# Designing a minibinder against a DUF1952 domain

An arginine on one strand of the target offered a binder several things at once: a positive charge, a long side chain to lie against, and a backbone available for hydrogen bonding. The target was a DUF1952 domain-containing protein from Chloroflexota, possibly one domain of a longer chain, and the binder was a helical protein of 83 residues. All structures and binding effects here were computed, and none was measured.

Target sequence: MFERIVRGIPLWLFREYIEQIGAEGKDDGWLHGEGWRARLTQIEDFEIGSLRVGQVRLEFEGEADSVAGAMAALEPKLMRGGG

Starting binder: PLEDLERLGRYLDRLSEEELRRLVRLMERFIERFRPGEDEEMEREFEEMRREIVENFGEELFEVVKEVLRNEYPNMREFLERQ

Backbone model:
């Protein structure tokens, strides 16, 4: 299982990115792809003075090669090139 | 606007923890010290922050920081537009 904190992407858009790489939402609160699943959790904002930058925890679970493939497909979208 | 905070957040993800703390300290110092109407003092404080950010992180990040401050702190806008 991999966990990552991502800043600057709202939860709704992050969900869209995960769906674009092959996931489908299920009743268990996870987004399911082939051989992997991901969970997005809005967590407490990162603070700079009074500025609030959104943070989302991304969790990946599944077969190691499948998770690695999903993470690689996701990375361009997190760099805002995949949008 | 959310776009500027999102851009800042994406840059924050690229920084080490030490780099992040340094950037936060520089921004918080300026934010906490800002006083409208004290233009000479604020120009010196702004130039100090600019120099530190450009030297350590690059001009592109500094432009993002400036845009965020302009958009999120209305009391700074008039000053920052002259910079």
């Amino acid at each position: 299982m991999f966990e990552r904190i991502v800043r600057g992407i709202p939860l709704w858009l992050f969900r869209e990115y995960i769906e674009q790489i092959g996931a489908e939402g299920k009743d268990d609160g996870w987004l399911h792809g082939e051989g992997w699943r991901a969970r997005l959790t809005q967590i407490e904002d990162f603070e700079i003075g009074s500025l609030r930058v959104g943070q989302v925890r991304l969790e990946f679970e599944g077969e190691a090669d499948s998770v690695a493939g999903a993470m690689a497909a996701l990375e361009p979208k997190l760099m805002r090139g995949g949008g | 606007p959310l776009e500027d905070l999102e851009r800042l957040g994406r840059y924050l993800d690229r920084l080490s923890e030490e780099e992040l703390r340094r950037l936060v300290r520089l921004m918080e110092r300026f934010i906490e010290r800002f006083r409208p109407g004290e233009d000479e003092e604020m120009e010196r404080e702004f130039e100090e922050m600019r120099r530190e950010i450009v030297e350590n992180f690059g001009e592109e990040l500094f432009e993002v920081v400036k845009e965020v401050l302009r958009n999120e702190y209305p009391n700074m806008r008039e000053f920052l537009e002259r910079q």

That arginine was the target's Arg7. Binder helix 1 ran past it, while helices 2 and 4 met a hydrophobic patch formed by the target's Phe46, Ile48 and Leu51. Each step mutated the reference, meaning the best binder so far, and its mutations were kept only if the prediction improved.

## Step 1: Arg10Trp/Leu12Val

The Arg10Trp/Leu12Val variant's predicted affinity was far below that of the reference. Binder Arg10 had hydrogen-bonded to the backbone of the target's Arg7 and Leu78, and Leu12 had rested against target Arg7 and Phe46. The variant could not be placed reliably. Tryptophan lacks arginine's flexible reach and valine is shorter than leucine, so either could have been responsible.

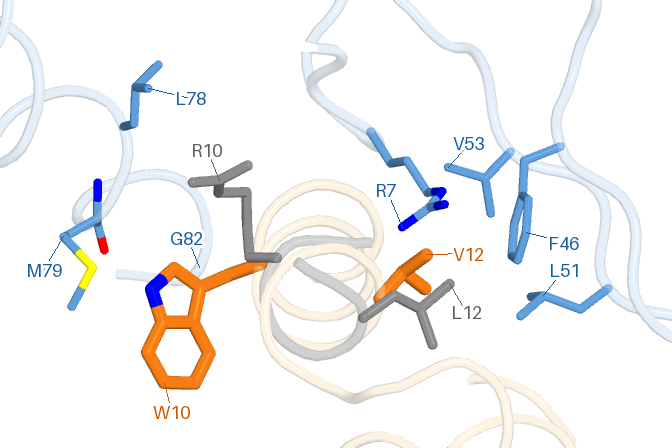
Arg10Trp/Leu12Val near target Arg7, Phe46 and Leu78, with old side chains gray, new ones orange and target residues blue. Here and below, any dashes link polar atoms that lie close in one sampled model; the text counts only contacts that most of the models share.

## Step 2: Gly9Val/Arg14Gly

With Gly9Val/Arg14Gly in place, the binder was predicted to underperform the reference badly. Binder Gly9 had grazed the target's Arg7, Gly8 and Val53, and Arg14 had just reached target Met79. No dependable complex emerged. Valine may have crowded a close approach, while the new glycine may have destabilized helix 1.

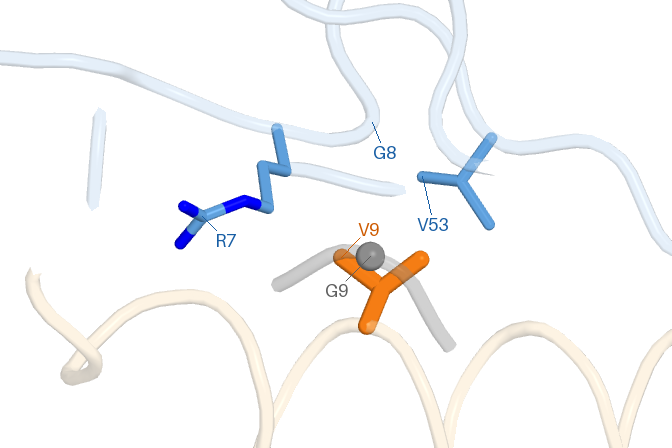
Gly9Val beside target Arg7, Gly8 and Val53.

## Step 3: Glu6Gln/Arg14Val

When Glu6Gln/Arg14Val was applied, modelled binding weakened sharply. Binder Glu6 had lain against the target's Gly8 and Pro10, and the variant's position was uncertain. Glutamine keeps glutamate's shape without its charge, and valine suits helices poorly, but the old contacts did not explain so large a loss.

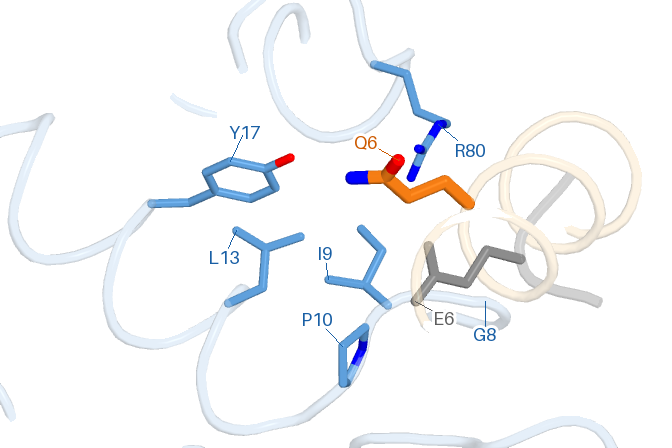
Glu6Gln overlaid on the reference pose, near target Gly8 and Pro10.

## Step 4: Glu6His/Asp13Tyr

Predicted affinity fell far below the reference for Glu6His/Asp13Tyr. Binder Asp13 had touched the target's Val6 and held Arg7 through both a salt bridge and a backbone hydrogen bond. The new binding geometry was unresolved. Rings at positions 6 and 13 may have fitted poorly against the strand and its adjoining loop.

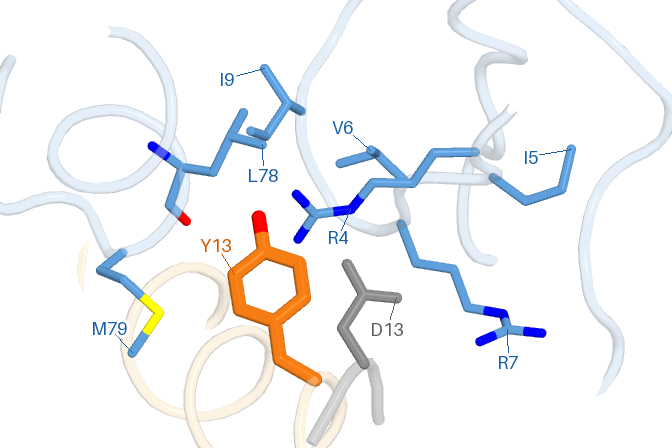
Asp13Tyr overlaid on the reference pose, near target Val6 and Arg7.

## Step 5: Leu5Phe/Leu12Asp

Carrying Leu5Phe/Leu12Asp, the binder trailed the reference by a wide computed margin. These leucines had covered the target's Leu51 and Phe46, respectively, and no credible arrangement was found without them. Aspartate beside an aromatic ring probably paid a price for shedding water, although the bulkier Phe5 could also have interfered.

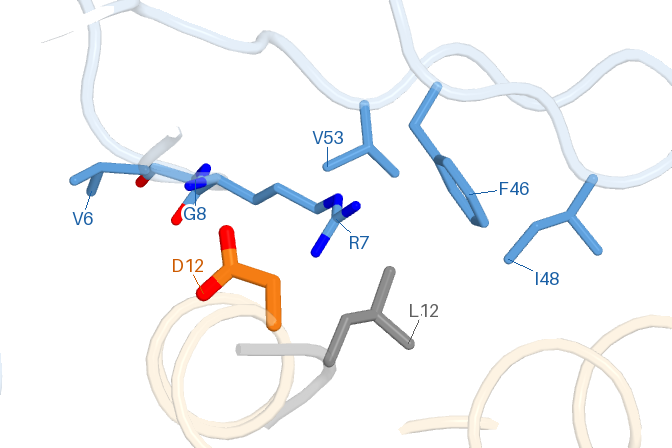
Leu12Asp overlaid on the reference pose, near target Arg7 and Phe46.

## Step 6: Asp13Asn/Arg14Met

Asp13Asn/Arg14Met was expected to strengthen binding, and this variant became the reference. Binder Asn13 gave up the salt bridge but still lay against the target's Val6 and Arg7 and kept the backbone hydrogen bond. Met14 settled against target Met79, which arginine had only brushed. That nonpolar contact may have helped, though the mutations were not separated. Evidently the salt bridge was dispensable in this combination.

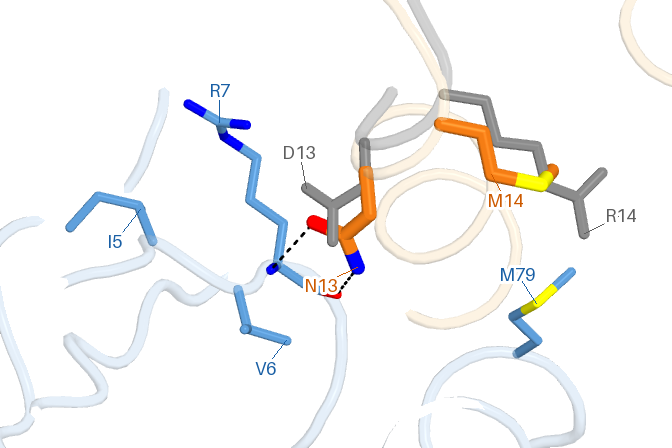
Asp13Asn/Arg14Met beside target Val6, Arg7 and Met79.

## Step 7: Gly9Ala/Arg10Glu

The Gly9Ala/Arg10Glu variant appeared to have much lower affinity in the model. In the new reference, binder Arg10 lay against the target's Ile9 and hydrogen-bonded to the Lys77 backbone. Glu10 did neither and only skimmed target Arg80, while binder Glu6 lost target Gly8. Ala9 kept glycine's faint contacts. Suspicion therefore fell mainly on Glu10, whose carboxylate cannot donate a hydrogen bond to a backbone carbonyl.

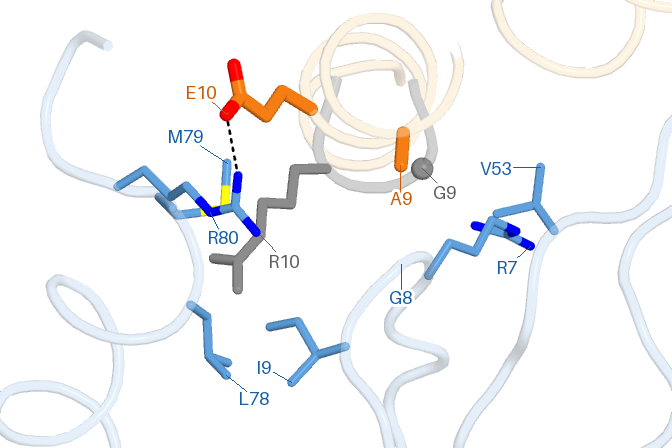
Gly9Ala/Arg10Glu near target Gly8, Ile9 and Arg80.

## Step 8: Asn13Glu/Glu72Ile

With Asn13Glu/Glu72Ile, the binder was predicted to fall well short of the reference, and its placement was unreliable. Glutamate restored a negative charge near the target's Arg7, but may have been too long to keep the backbone hydrogen bond. Binder Glu72 had leaned on target Leu51, a contact that branched isoleucine might not reproduce.

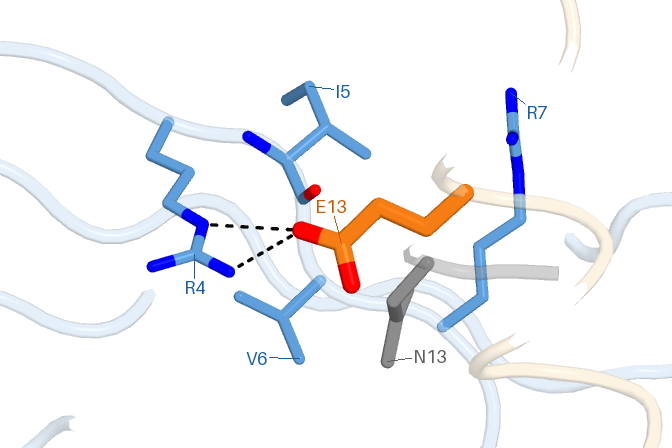
Asn13Glu near target Val6 and Arg7.

## Step 9: Gly9Ala/Asn13Glu

On applying Gly9Ala/Asn13Glu, computed binding weakened greatly and no clear complex remained. Both positions had faced the target's Arg7, and both gained bulk. This was consistent with limited room along the strand, but each mutation had already appeared in a losing pair, so neither could be singled out.

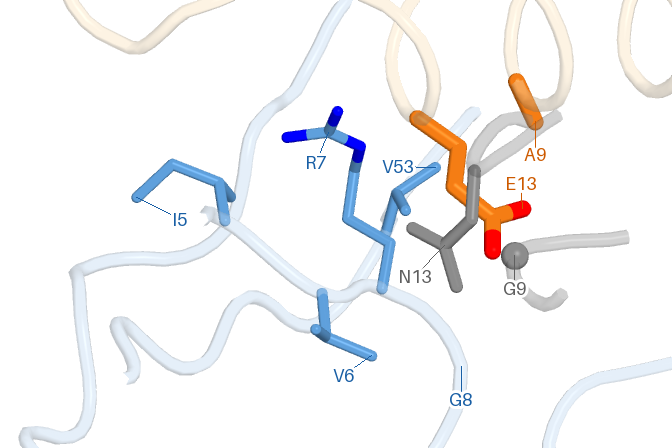
Gly9Ala/Asn13Glu near target Val6, Arg7 and Gly8.

## Step 10: Glu28Tyr/Ile31Lys

Affinity was predicted to be far lower for Glu28Tyr/Ile31Lys. Binder Glu28 had touched the target's Ile48 and hydrogen-bonded to the Gly49 backbone, while Ile31 had lightly met Ile48 and Leu51. The variant found no trustworthy fit. Tyrosine probably disrupted the loop hydrogen bond, and lysine may have brought charge too close to the hydrophobic patch.

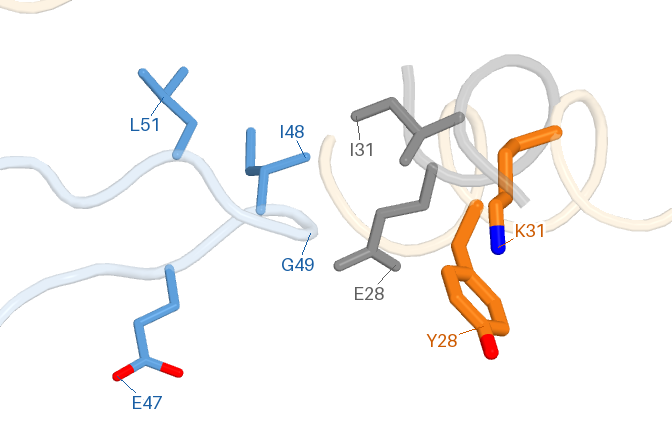
Glu28Tyr/Ile31Lys near target Ile48, Gly49 and Leu51.

## Step 11: Leu20Val/Val24Ile

The binder with Leu20Val/Val24Ile underperformed the reference in the prediction. Both positions still met the target's Phe46, and Ile24 kept Ile48. Elsewhere, binder Glu17 gained a salt bridge to target Arg7, but Glu28 lost its packing on target Ile48 and Val68 lost target Leu51. Redistributing nonpolar bulk may have shifted the helices, at a cost the salt bridge did not repay.

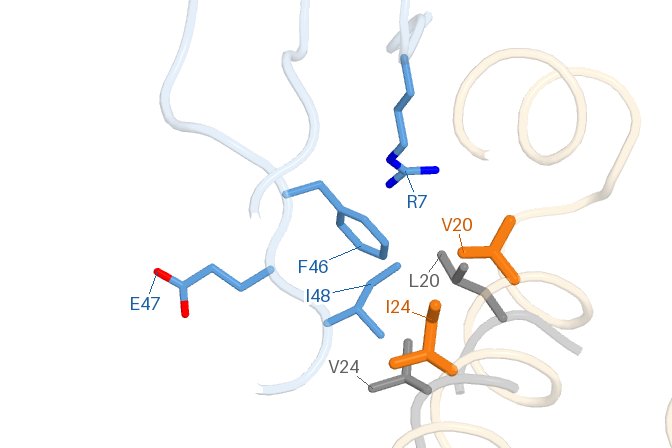
Leu20Val/Val24Ile against target Phe46 and Ile48.

## Step 12: Glu28Asp/Glu72Met

Under Glu28Asp/Glu72Met, binding was expected to weaken severely, and the complex was poorly defined. Aspartate kept the charge of binder Glu28 but may have been too short to reach the target's Gly49 backbone. Methionine would ordinarily suit a neighbor like target Leu51, yet its own effect could not be read from this pair.

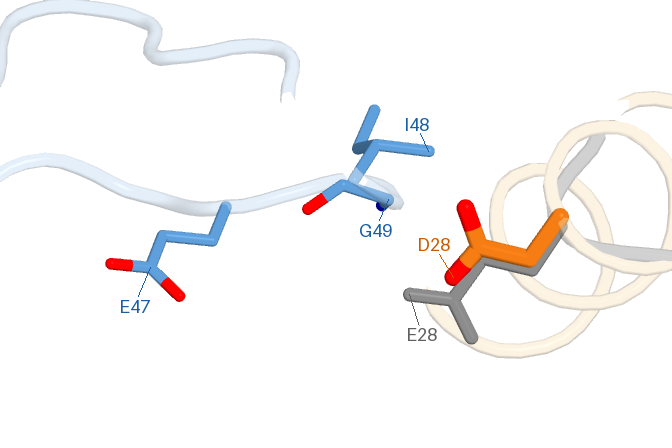
Glu28Asp overlaid on the reference pose, near target Ile48 and Gly49.

## Step 13: Gly9Ala/Glu72Ile

The computed affinity of Gly9Ala/Glu72Ile was far lower than the reference's, with no convincing docked structure. The changes added a methyl group near the target's Gly8 and replaced a charged side chain beside target Leu51. Both looked modest, and the earlier contacts did not reveal which mattered.

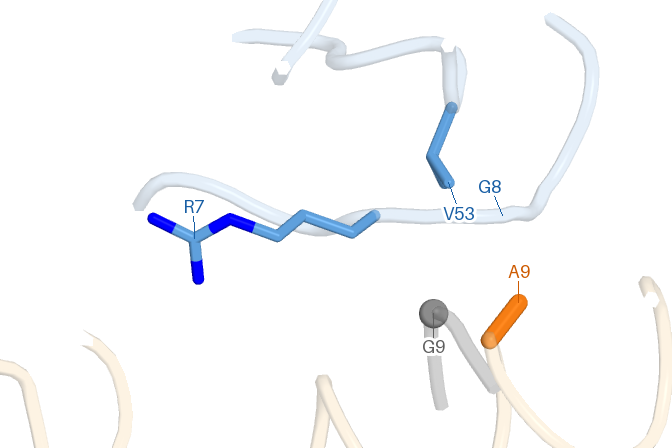
Gly9Ala beside target Arg7, Gly8 and Val53.

## Step 14: Val24Ala/Arg25Glu

With Val24Ala/Arg25Glu in place, the binder roughly matched the reference in predicted binding, so the pair was not kept. Binder Ala24 lost the target's Phe46 but retained Ile48, and position 25 made no lasting target contact before or after. Either the smaller side chain was tolerated or the two effects cancelled.

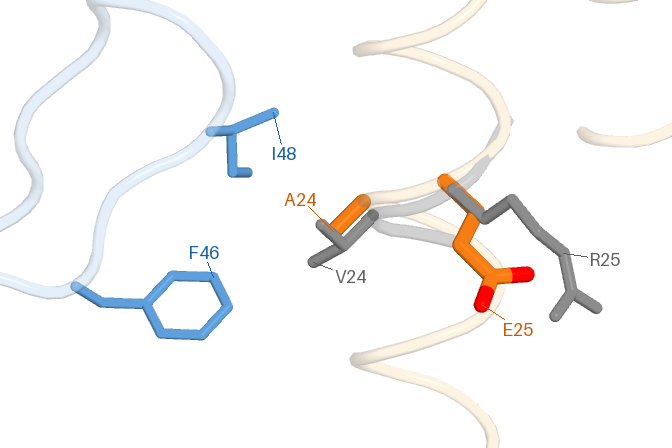
Val24Ala/Arg25Glu with target Phe46 and Ile48.

## Step 15: Glu6Asp/Arg10His

When Glu6Asp/Arg10His was introduced, modelled binding dropped steeply and the binder could not be positioned with confidence. Both side chains became shorter. Asp6 may have fallen short of the target's Gly8 and Pro10, and His10 of the Lys77 backbone.

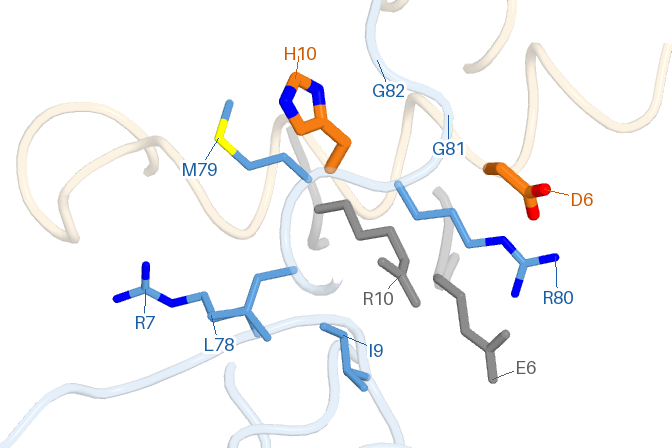
Glu6Asp/Arg10His near target Ile9, Leu78 and Met79.

## Step 16: Leu2Pro/Met14Glu

Predicted affinity was higher for Leu2Pro/Met14Glu, which became the reference. Binder Glu14 traded methionine's contact with the target's Met79 for packing and a salt bridge with Arg80. Binder Tyr11 also came to rest against Arg80, Glu60 formed a salt bridge with it, and Arg10 gained a hydrogen bond to the Met79 backbone. This network plausibly explained the gain. Position 2 stayed out of steady contact, although an indirect effect of proline remained possible.

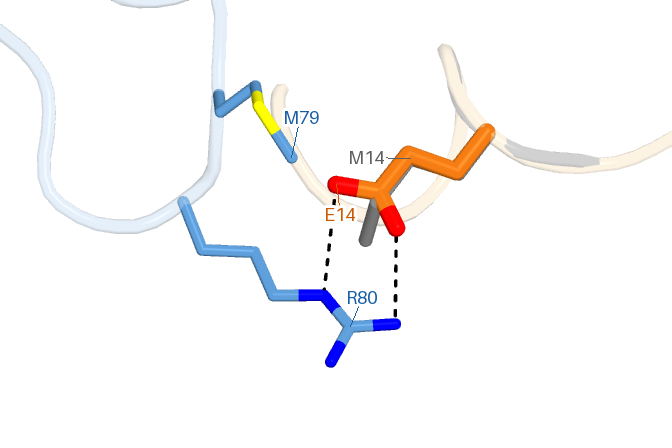
Met14Glu beside target Met79 and Arg80.

## Step 17: Arg25Glu/Phe57Met

Bearing Arg25Glu/Phe57Met, the binder was predicted to outperform the reference, and both mutations were kept. Neither position held a stable contact with the target before or after, though binder Glu14 now also lay against target Met79. A change in overall charge or internal packing may have contributed, but the contacts left the cause unclear.

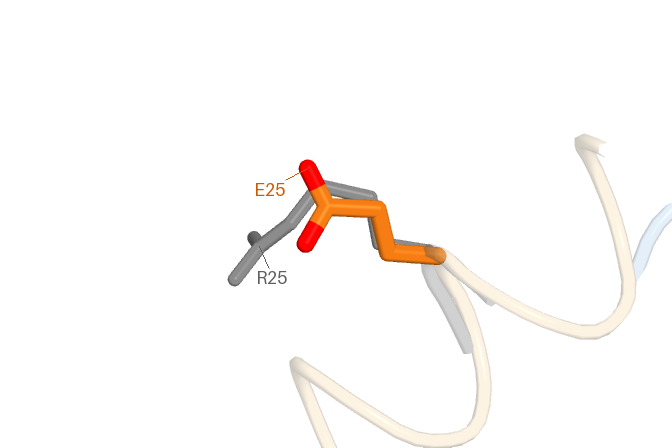
Arg25Glu, with no target residue close enough to be drawn.

## What the target wanted from a binder

The design from step 17 was the best overall, with a confidently modelled interface and far better predicted binding than the start. It carried Leu2Pro/Asp13Asn/Arg14Glu/Arg25Glu/Phe57Met.

Final binder: PPEDLERLGRYLNELSEEELRRLVELMERFIERFRPGEDEEMEREFEEMRREIVENMGEELFEVVKEVLRNEYPNMREFLERQ

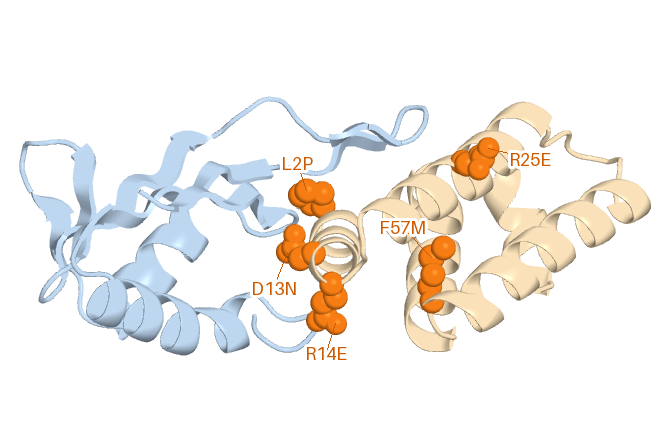
The final complex, with the target pale blue, the binder pale orange and side chains that differ from the start as orange spheres.

On binder helix 1, the predictions favored a long hydrogen-bond donor at position 10, where arginine finally reached the target's Tyr17 and the backbone of Lys77 and Met79. They favored a short polar residue at 13 for the backbone of target Arg7, and glutamate at 14, supported by Tyr11 and Glu60, for target Arg80. The best design also retained Glu6 and Gly9 beside target Gly8.

Over the target's Phe46, Ile48 and Leu51, the favored binder presented nonpolar Leu5, Leu12, Leu20, Val24, Met27 and Val68. Glu28 and Tyr73 hydrogen-bonded to the target's Gly49 and Ser50, respectively, while Glu72 and Tyr73 lay against its Leu51.

Since every mutation came in a pair, the cautions are inferences. The predictions argued against added bulk at binder positions 9 and 13, replacement of Glu6, Arg10, Glu28 or Glu72, and new charges facing the hydrophobic patch.